Researcher: The target is an S-protein homolog from Maleae: MKGTILRQFSYSLLLLVFSICPSTSDIFPGKKHFVRVVNDLEAKRLDVHCYSADDVIDRTLSTKGEQLEFEFRSVVNTYWNCSMNSVVGHVEIEAYISEDPLIDECGGVHCIWNAREDGIYLYRIKHSDYVKKYDWIPKPLRVRSIKRNVRP

The starting minibinder is: DPFLDHPLALADRYADEYERALDRGEDPRLPARRLKGALRHLAEISPEGTAKRAEFEALYRRYEELERRRAQ

Predicted structure:
Amino acid sequence: MKGTILRQFSYSLLLLVFSICPSTSDIFPGKKHFVRVVNDLEAKRLDVHCYSADDVIDRTLSTKGEQLEFEFRSVVNTYWNCSMNSVVGHVEIEAYISEDPLIDECGGVHCIWNAREDGIYLYRIKHSDYVKKYDWIPKPLRVRSIKRNVRP
Amino acid sequence: DPFLDHPLALADRYADEYERALDRGEDPRLPARRLKGALRHLAEISPEGTAKRAEFEALYRRYEELERRRAQ
């Protein structure tokens, strides 16, 4: 209904401007890491909403091959989730979790996620292959009214 | 609203993880941050006056209780 995401912001710099106090254990700068989300759907829009505790990033990827990539500093309590919506369905993914086996599976400083018709795939950099990690949750089928006698 | 079931399930899992970390004296920072982010997301997508909004609000109250417990 109304857009709740109106903020344009950059990652670490916006956080630094609005920082209040460091937590007790995460005062050290982390290594730079990236999350990438790729629209791999045939002729379908992908709406992507990624978030952490402090940041939100929204992007519409209108066509196949378009991507969202963002950088962040990874420390012991860093994570990113991404919510994805398209005509094929909806899914929530845990796109980055610090010190988790997922990071080893990504195989580099990028965790790369491809949205395909049958699910969300992780690209494993060191293996040069894709593994399906999530299935779409299908949208309910909306039944059209039968008042029209029109062929497609 | 079936589109809210998955985000609600994630937040519920993060609340459980946060509570378990507090129960065991383990570092609660990651589950606490994940729960906070999940609740912010749910606040944006849960329509007012719905049963799913009420589920989100119950999780938010649980988060506030865990935060108070952590501050002891």

Modeller: All structures and outcomes here are computed, not measured.

Researcher: What does Arg29 to Gln do in the binder's second helix?

Modeller: Predicted binding is essentially unchanged. Arg29 only grazes the target, whereas Gln packs against the target's Asn77. The binder's Arg33 loses that packing and its Arg40 gains hydrogen bonds. The starting design remains the current lead.

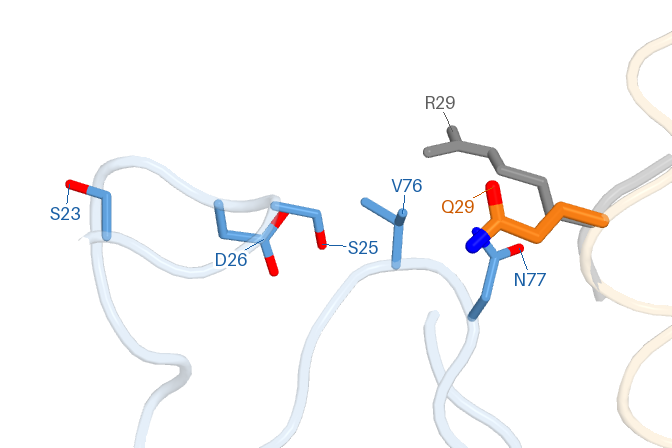
Arg29 to Gln near Val76 and Asn77, with the old side chain gray, the new one orange and target residues blue. Throughout, dashed lines are the polar contacts of just the one model drawn; the discussion ignores those that don't recur across predictions.

Researcher: And Arg34 to Lys?

Modeller: There is no appreciable predicted change, so it is not kept. Lys still rests on the target's Tyr79 but gives up the Ile97 packing and Glu94 salt bridge. A new hydrogen bond from the binder's Arg40 may compensate.

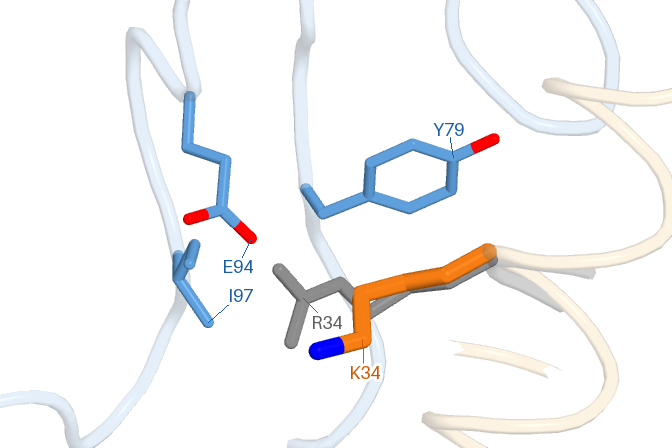
Arg34 to Lys, with the target's Tyr79, Glu94 and Ile97.

Researcher: What about Leu10 to Phe with Arg33 to Ile?

Modeller: That brings a large predicted loss, with no reliable pose. Leu10 packed against the target's Glu92, while Arg33 formed a salt bridge with its Asp54 and hydrogen bonded to its Asn77 backbone. Ile can do neither, though the bulkier Phe may also contribute.

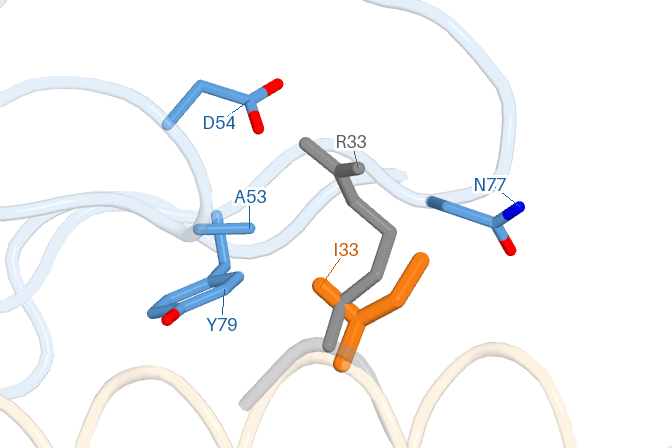
Arg33 to Ile, with the target's Ala53, Asp54, Asn77 and Tyr79.

Researcher: Pro7 to Lys with Arg33 to Phe?

Modeller: The pair is predicted to diminish binding sharply, and its placement is uncertain. Pro7's packing on the target's Glu92 is disturbed along with Arg33's charge. Losing Arg33 is a plausible shared cause, but neither variant isolates it.

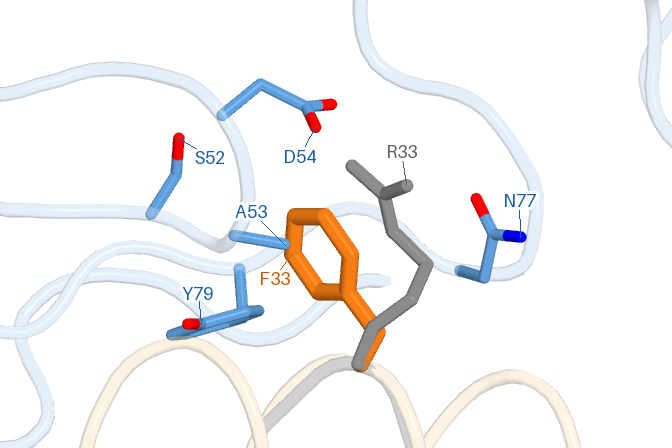
Arg33 to Phe, laid onto the earlier pose, near the target's Ala53, Asp54 and Tyr79.

Researcher: How does Glu44 to Lys fare?

Modeller: It gives a predicted loss and no dependable pose. Glu44 only brushes the target's His49 and Val56, so its contacts don't explain the result.

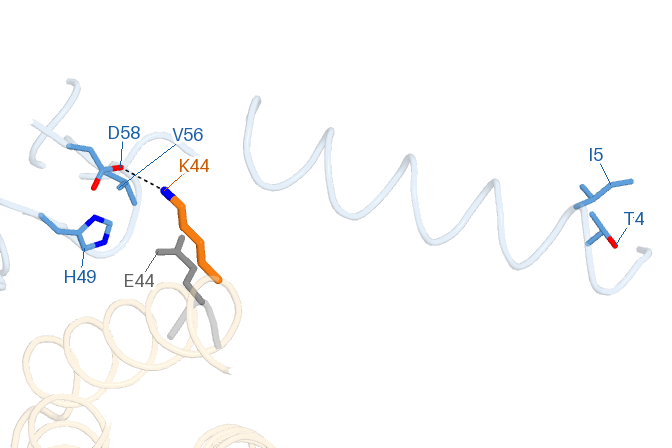
Glu44 to Lys, near the target's His49, Val56 and Asp58.

Researcher: In the first helix, what about Phe3 to Leu with Tyr14 to Arg?

Modeller: The predicted loss is large, and the binder cannot be placed reliably. Phe3 lay against the target's His90, Lys139 and Pro140, and Tyr14 hydrogen bonded to its Asn81 and Glu94. Either the smaller packing surface or the altered donor geometry could be responsible.

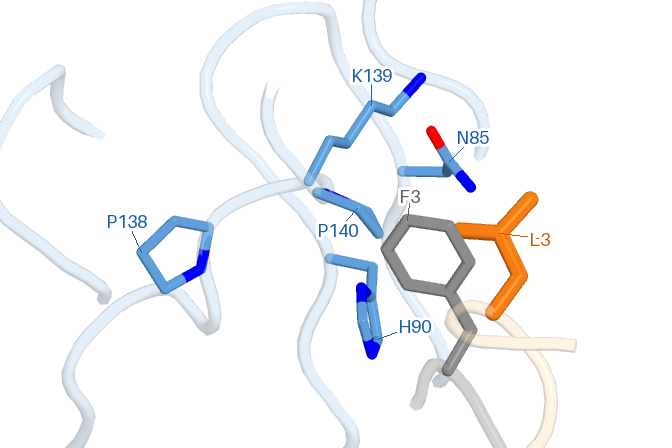
Phe3 to Leu, near the target's His90, Lys139 and Pro140.

Researcher: His6 to Arg?

Modeller: This is predicted to boost binding greatly, and it becomes the current lead. His packed on the target's Glu92 and Ile137. Arg gives up Ile137 but keeps Glu92 and hydrogen bonds to its backbone. The longer, positive side chain probably suits this acidic area, which the binder's Leu10 now also contacts at Glu94.

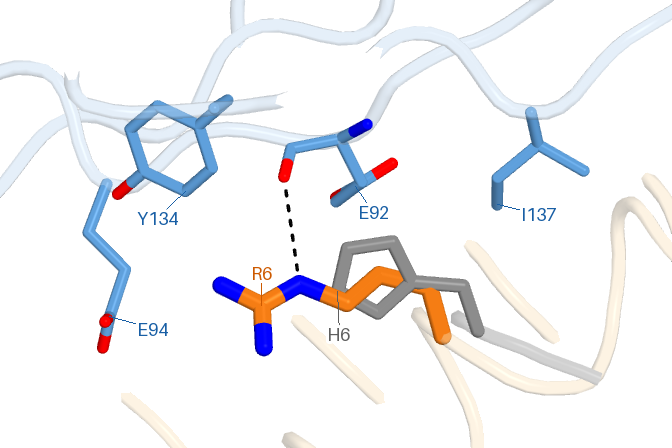
His6 to Arg, with the target's Glu92, Glu94, Tyr134 and Ile137.

Researcher: Leu30 to His?

Modeller: It produces a large predicted loss. His keeps Leu's packing on the target's Asn77 and even adds hydrogen bonds to its Ser98, so the contacts offer no explanation. Perhaps shielding a polar ring from water costs more than those bonds repay.

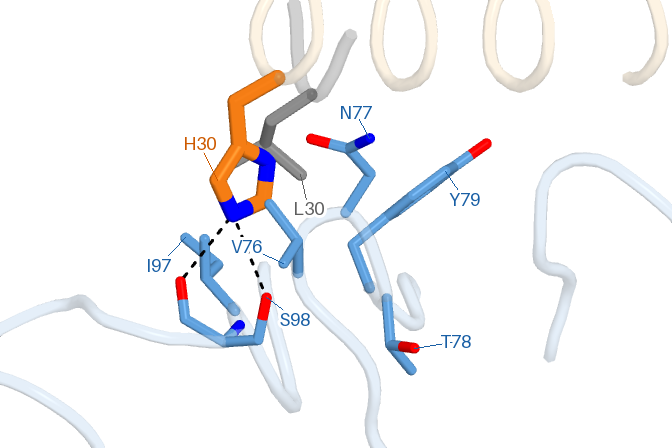
Leu30 to His, near the target's Asn77, Ile97 and Ser98.

Researcher: Arg13 to Gln together with Arg34 to Tyr?

Modeller: Predicted binding falls steeply, leaving no trustworthy pose. Both arginines formed salt bridges with the target's Glu94, and both replacements are neutral. Lys34 managed without its bridge, so removing both charges may be the problem, though Tyr's bulk could also matter.

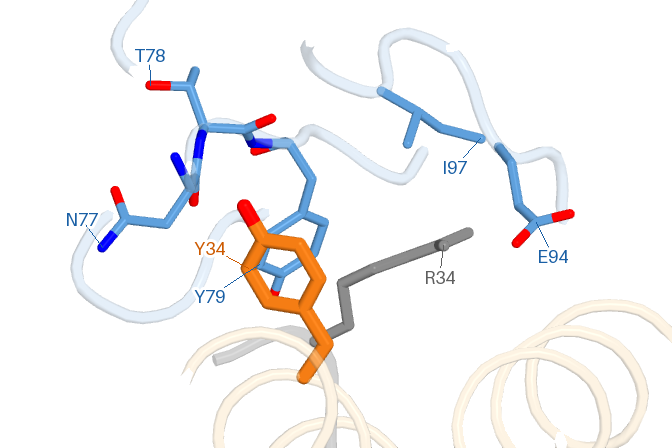
Arg34 to Tyr, laid onto the earlier pose, near the target's Tyr79, Glu94 and Ile97.

Researcher: What happens with Gly37 to Leu?

Modeller: A large predicted loss follows, without a settled pose. Gly37 sits just off the target's Tyr51, Ser52, Ala53 and Tyr79. Having no side chain probably lets the helix approach closely, where Leu would crowd it.

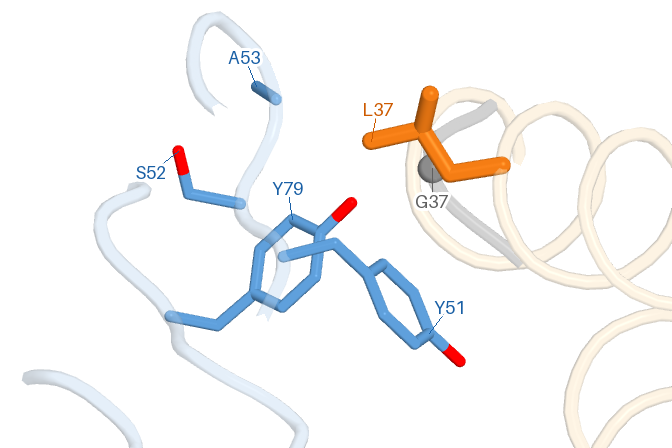
Gly37 to Leu, with the target's Tyr51, Ser52, Ala53 and Tyr79.

Researcher: Arg29 to Asn?

Modeller: Predicted binding holds level, and the current lead stays. Arg29 now packs on the target's Asn77, and its replacement does likewise. That target residue gains a hydrogen bond from the binder's Leu30 backbone but loses packing from its Arg33.

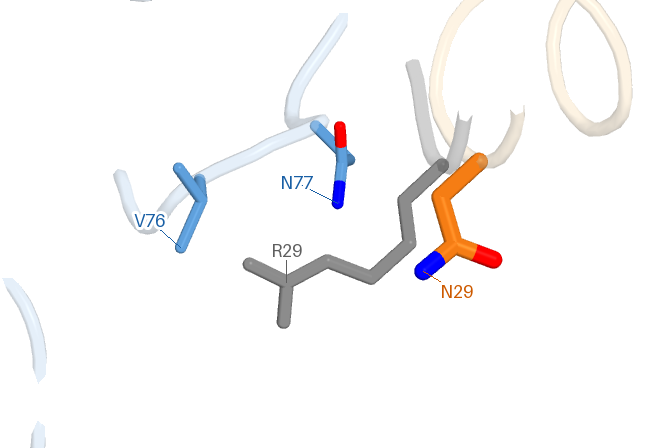
Arg29 to Asn, with the target's Val76 and Asn77.

Researcher: His41 to Tyr?

Modeller: It is predicted to diminish binding severely, with no credible pose. His41 packs on the target's Tyr51 and hydrogen bonds to its Glu92. The longer Tyr probably cannot satisfy both in the same space.

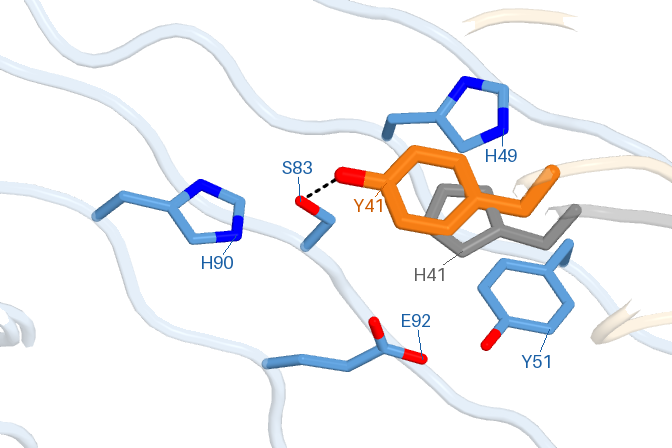
His41 to Tyr, near the target's His49, Tyr51 and Glu92.

Researcher: Leu10 to Met with Arg29 to Gly?

Modeller: The pair gives a predicted gain and becomes the current lead. Met keeps Leu's packing on the target's Glu92 but not Glu94. Gly scarcely reaches the target's Asn77, which now hydrogen bonds to the binder's Leu30 backbone. That bond also appeared with Asn29 without a gain, so the cause is unclear, and neither substitution can be credited alone.

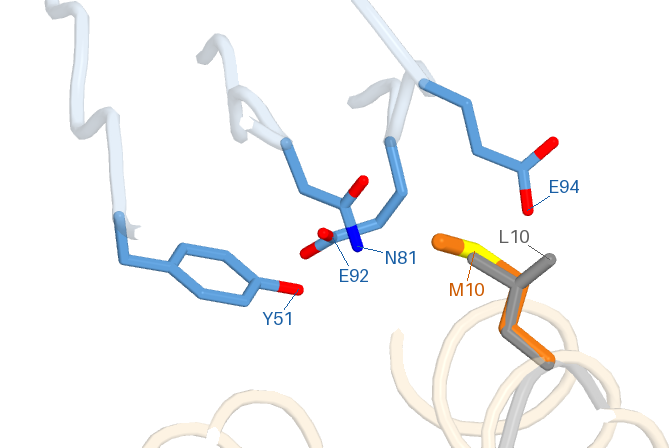
Leu10 to Met, with the old binder laid onto the new pose, near the target's Glu92 and Glu94.

Researcher: Leu30 to Asn with Lys36 to Thr?

Modeller: Here the predicted loss is large and the pose unresolved. Leu30 packed on the target's Asn77, and Lys36 formed a salt bridge with its Asp54. The variant removes both a nonpolar side chain and a charge, and either could matter.

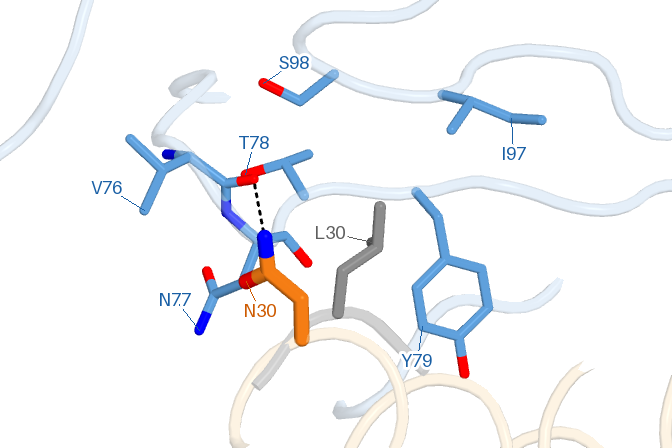
Leu30 to Asn, near the target's Asn77, Tyr79 and Ile97.

Researcher: Ala38 to Ser?

Modeller: This is predicted to boost binding, so it joins the current lead. Ala lightly touches the target's Tyr51 and Tyr79, and Ser also approaches Asn81. A small hydroxyl may suit these polar neighbours, but no new hydrogen bond accounts for the gain.

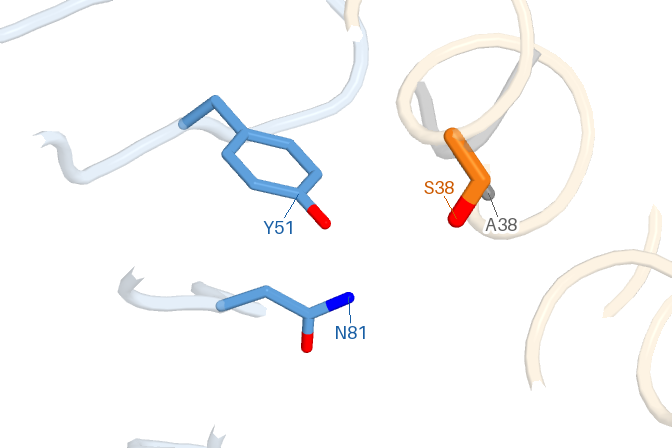
Ala38 to Ser, with the target's Tyr51 and Asn81.

Researcher: Lys36 to Val?

Modeller: That causes a large predicted loss. The salt bridge to the target's Asp54 disappears, and Val merely skims its Ala53. This suggests the charge matters, although Val also suits helices less well.

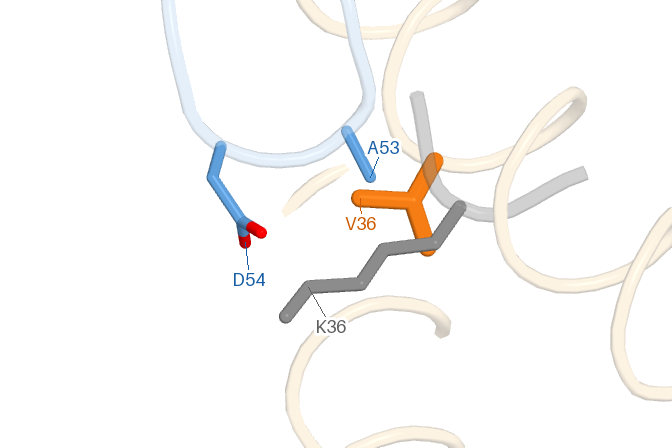
Lys36 to Val, with the target's Ala53 and Asp54.

Researcher: And Arg6 to Asn?

Modeller: Predicted binding drops sharply. Asn keeps the packing and backbone hydrogen bond with the target's Glu92, but trades Arg's contact with Tyr134 for Ile137. Since His was also less favored, Arg's reach and charge probably matter beyond that bond.

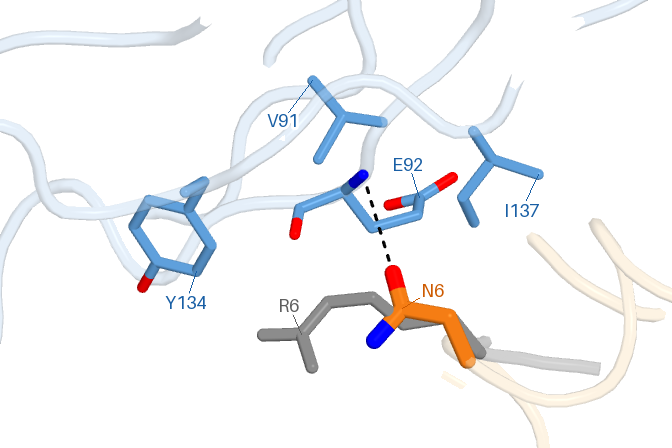
Arg6 to Asn, near the target's Glu92, Tyr134 and Ile137.

Researcher: Which design comes out best?

Modeller: The one carrying His6 to Arg, Leu10 to Met, Arg29 to Gly and Ala38 to Ser. It shows a large predicted gain over the start, with a confidently modelled interface: DPFLDRPLAMADRYADEYERALDRGEDPGLPARRLKGSLRHLAEISPEGTAKRAEFEALYRRYEELERRRAQ

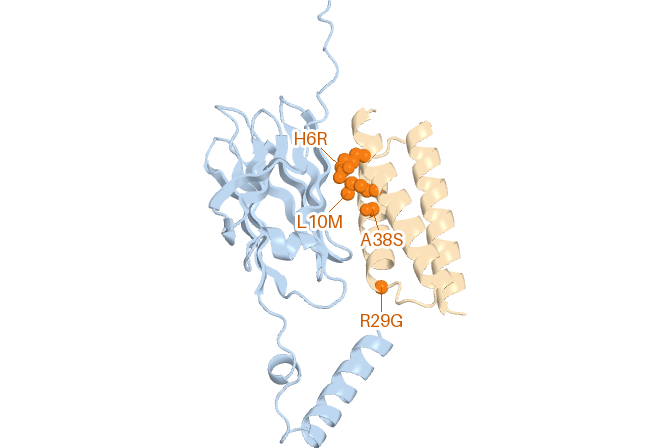
The final complex, with the target pale blue, the binder pale orange and side chains that differ from the start as orange spheres.

Researcher: What does this target want from a binder?

Modeller: The predictions favor long, positive side chains facing its acidic residues, most clearly Arg6 at the target's Glu92 and Lys36 at its Asp54. Arg33 also pairs with Asp54, and Arg13 and Arg34 with Glu94, though the evidence for Arg13 and Arg33 comes only from paired substitutions. Position 34 accepts Lys, and position 29 is tolerant.

Around these, the favored design has Phe3 against the target's His90 and Pro140, Met10 on Glu92, Tyr14 bonding to Asn81 and Glu94, nonpolar Leu30 on Asn77, Arg40 bonding to the backbone around Ala53, and His41 between Tyr51 and Glu92. Small residues, Gly37 and Ser38, suit the approach to the target's Tyr51 and Tyr79. The predictions disfavor added bulk at binder positions 37 and 41, a polar residue at 30, Lys at 44, and shorter, neutral replacements for Arg6 or Lys36.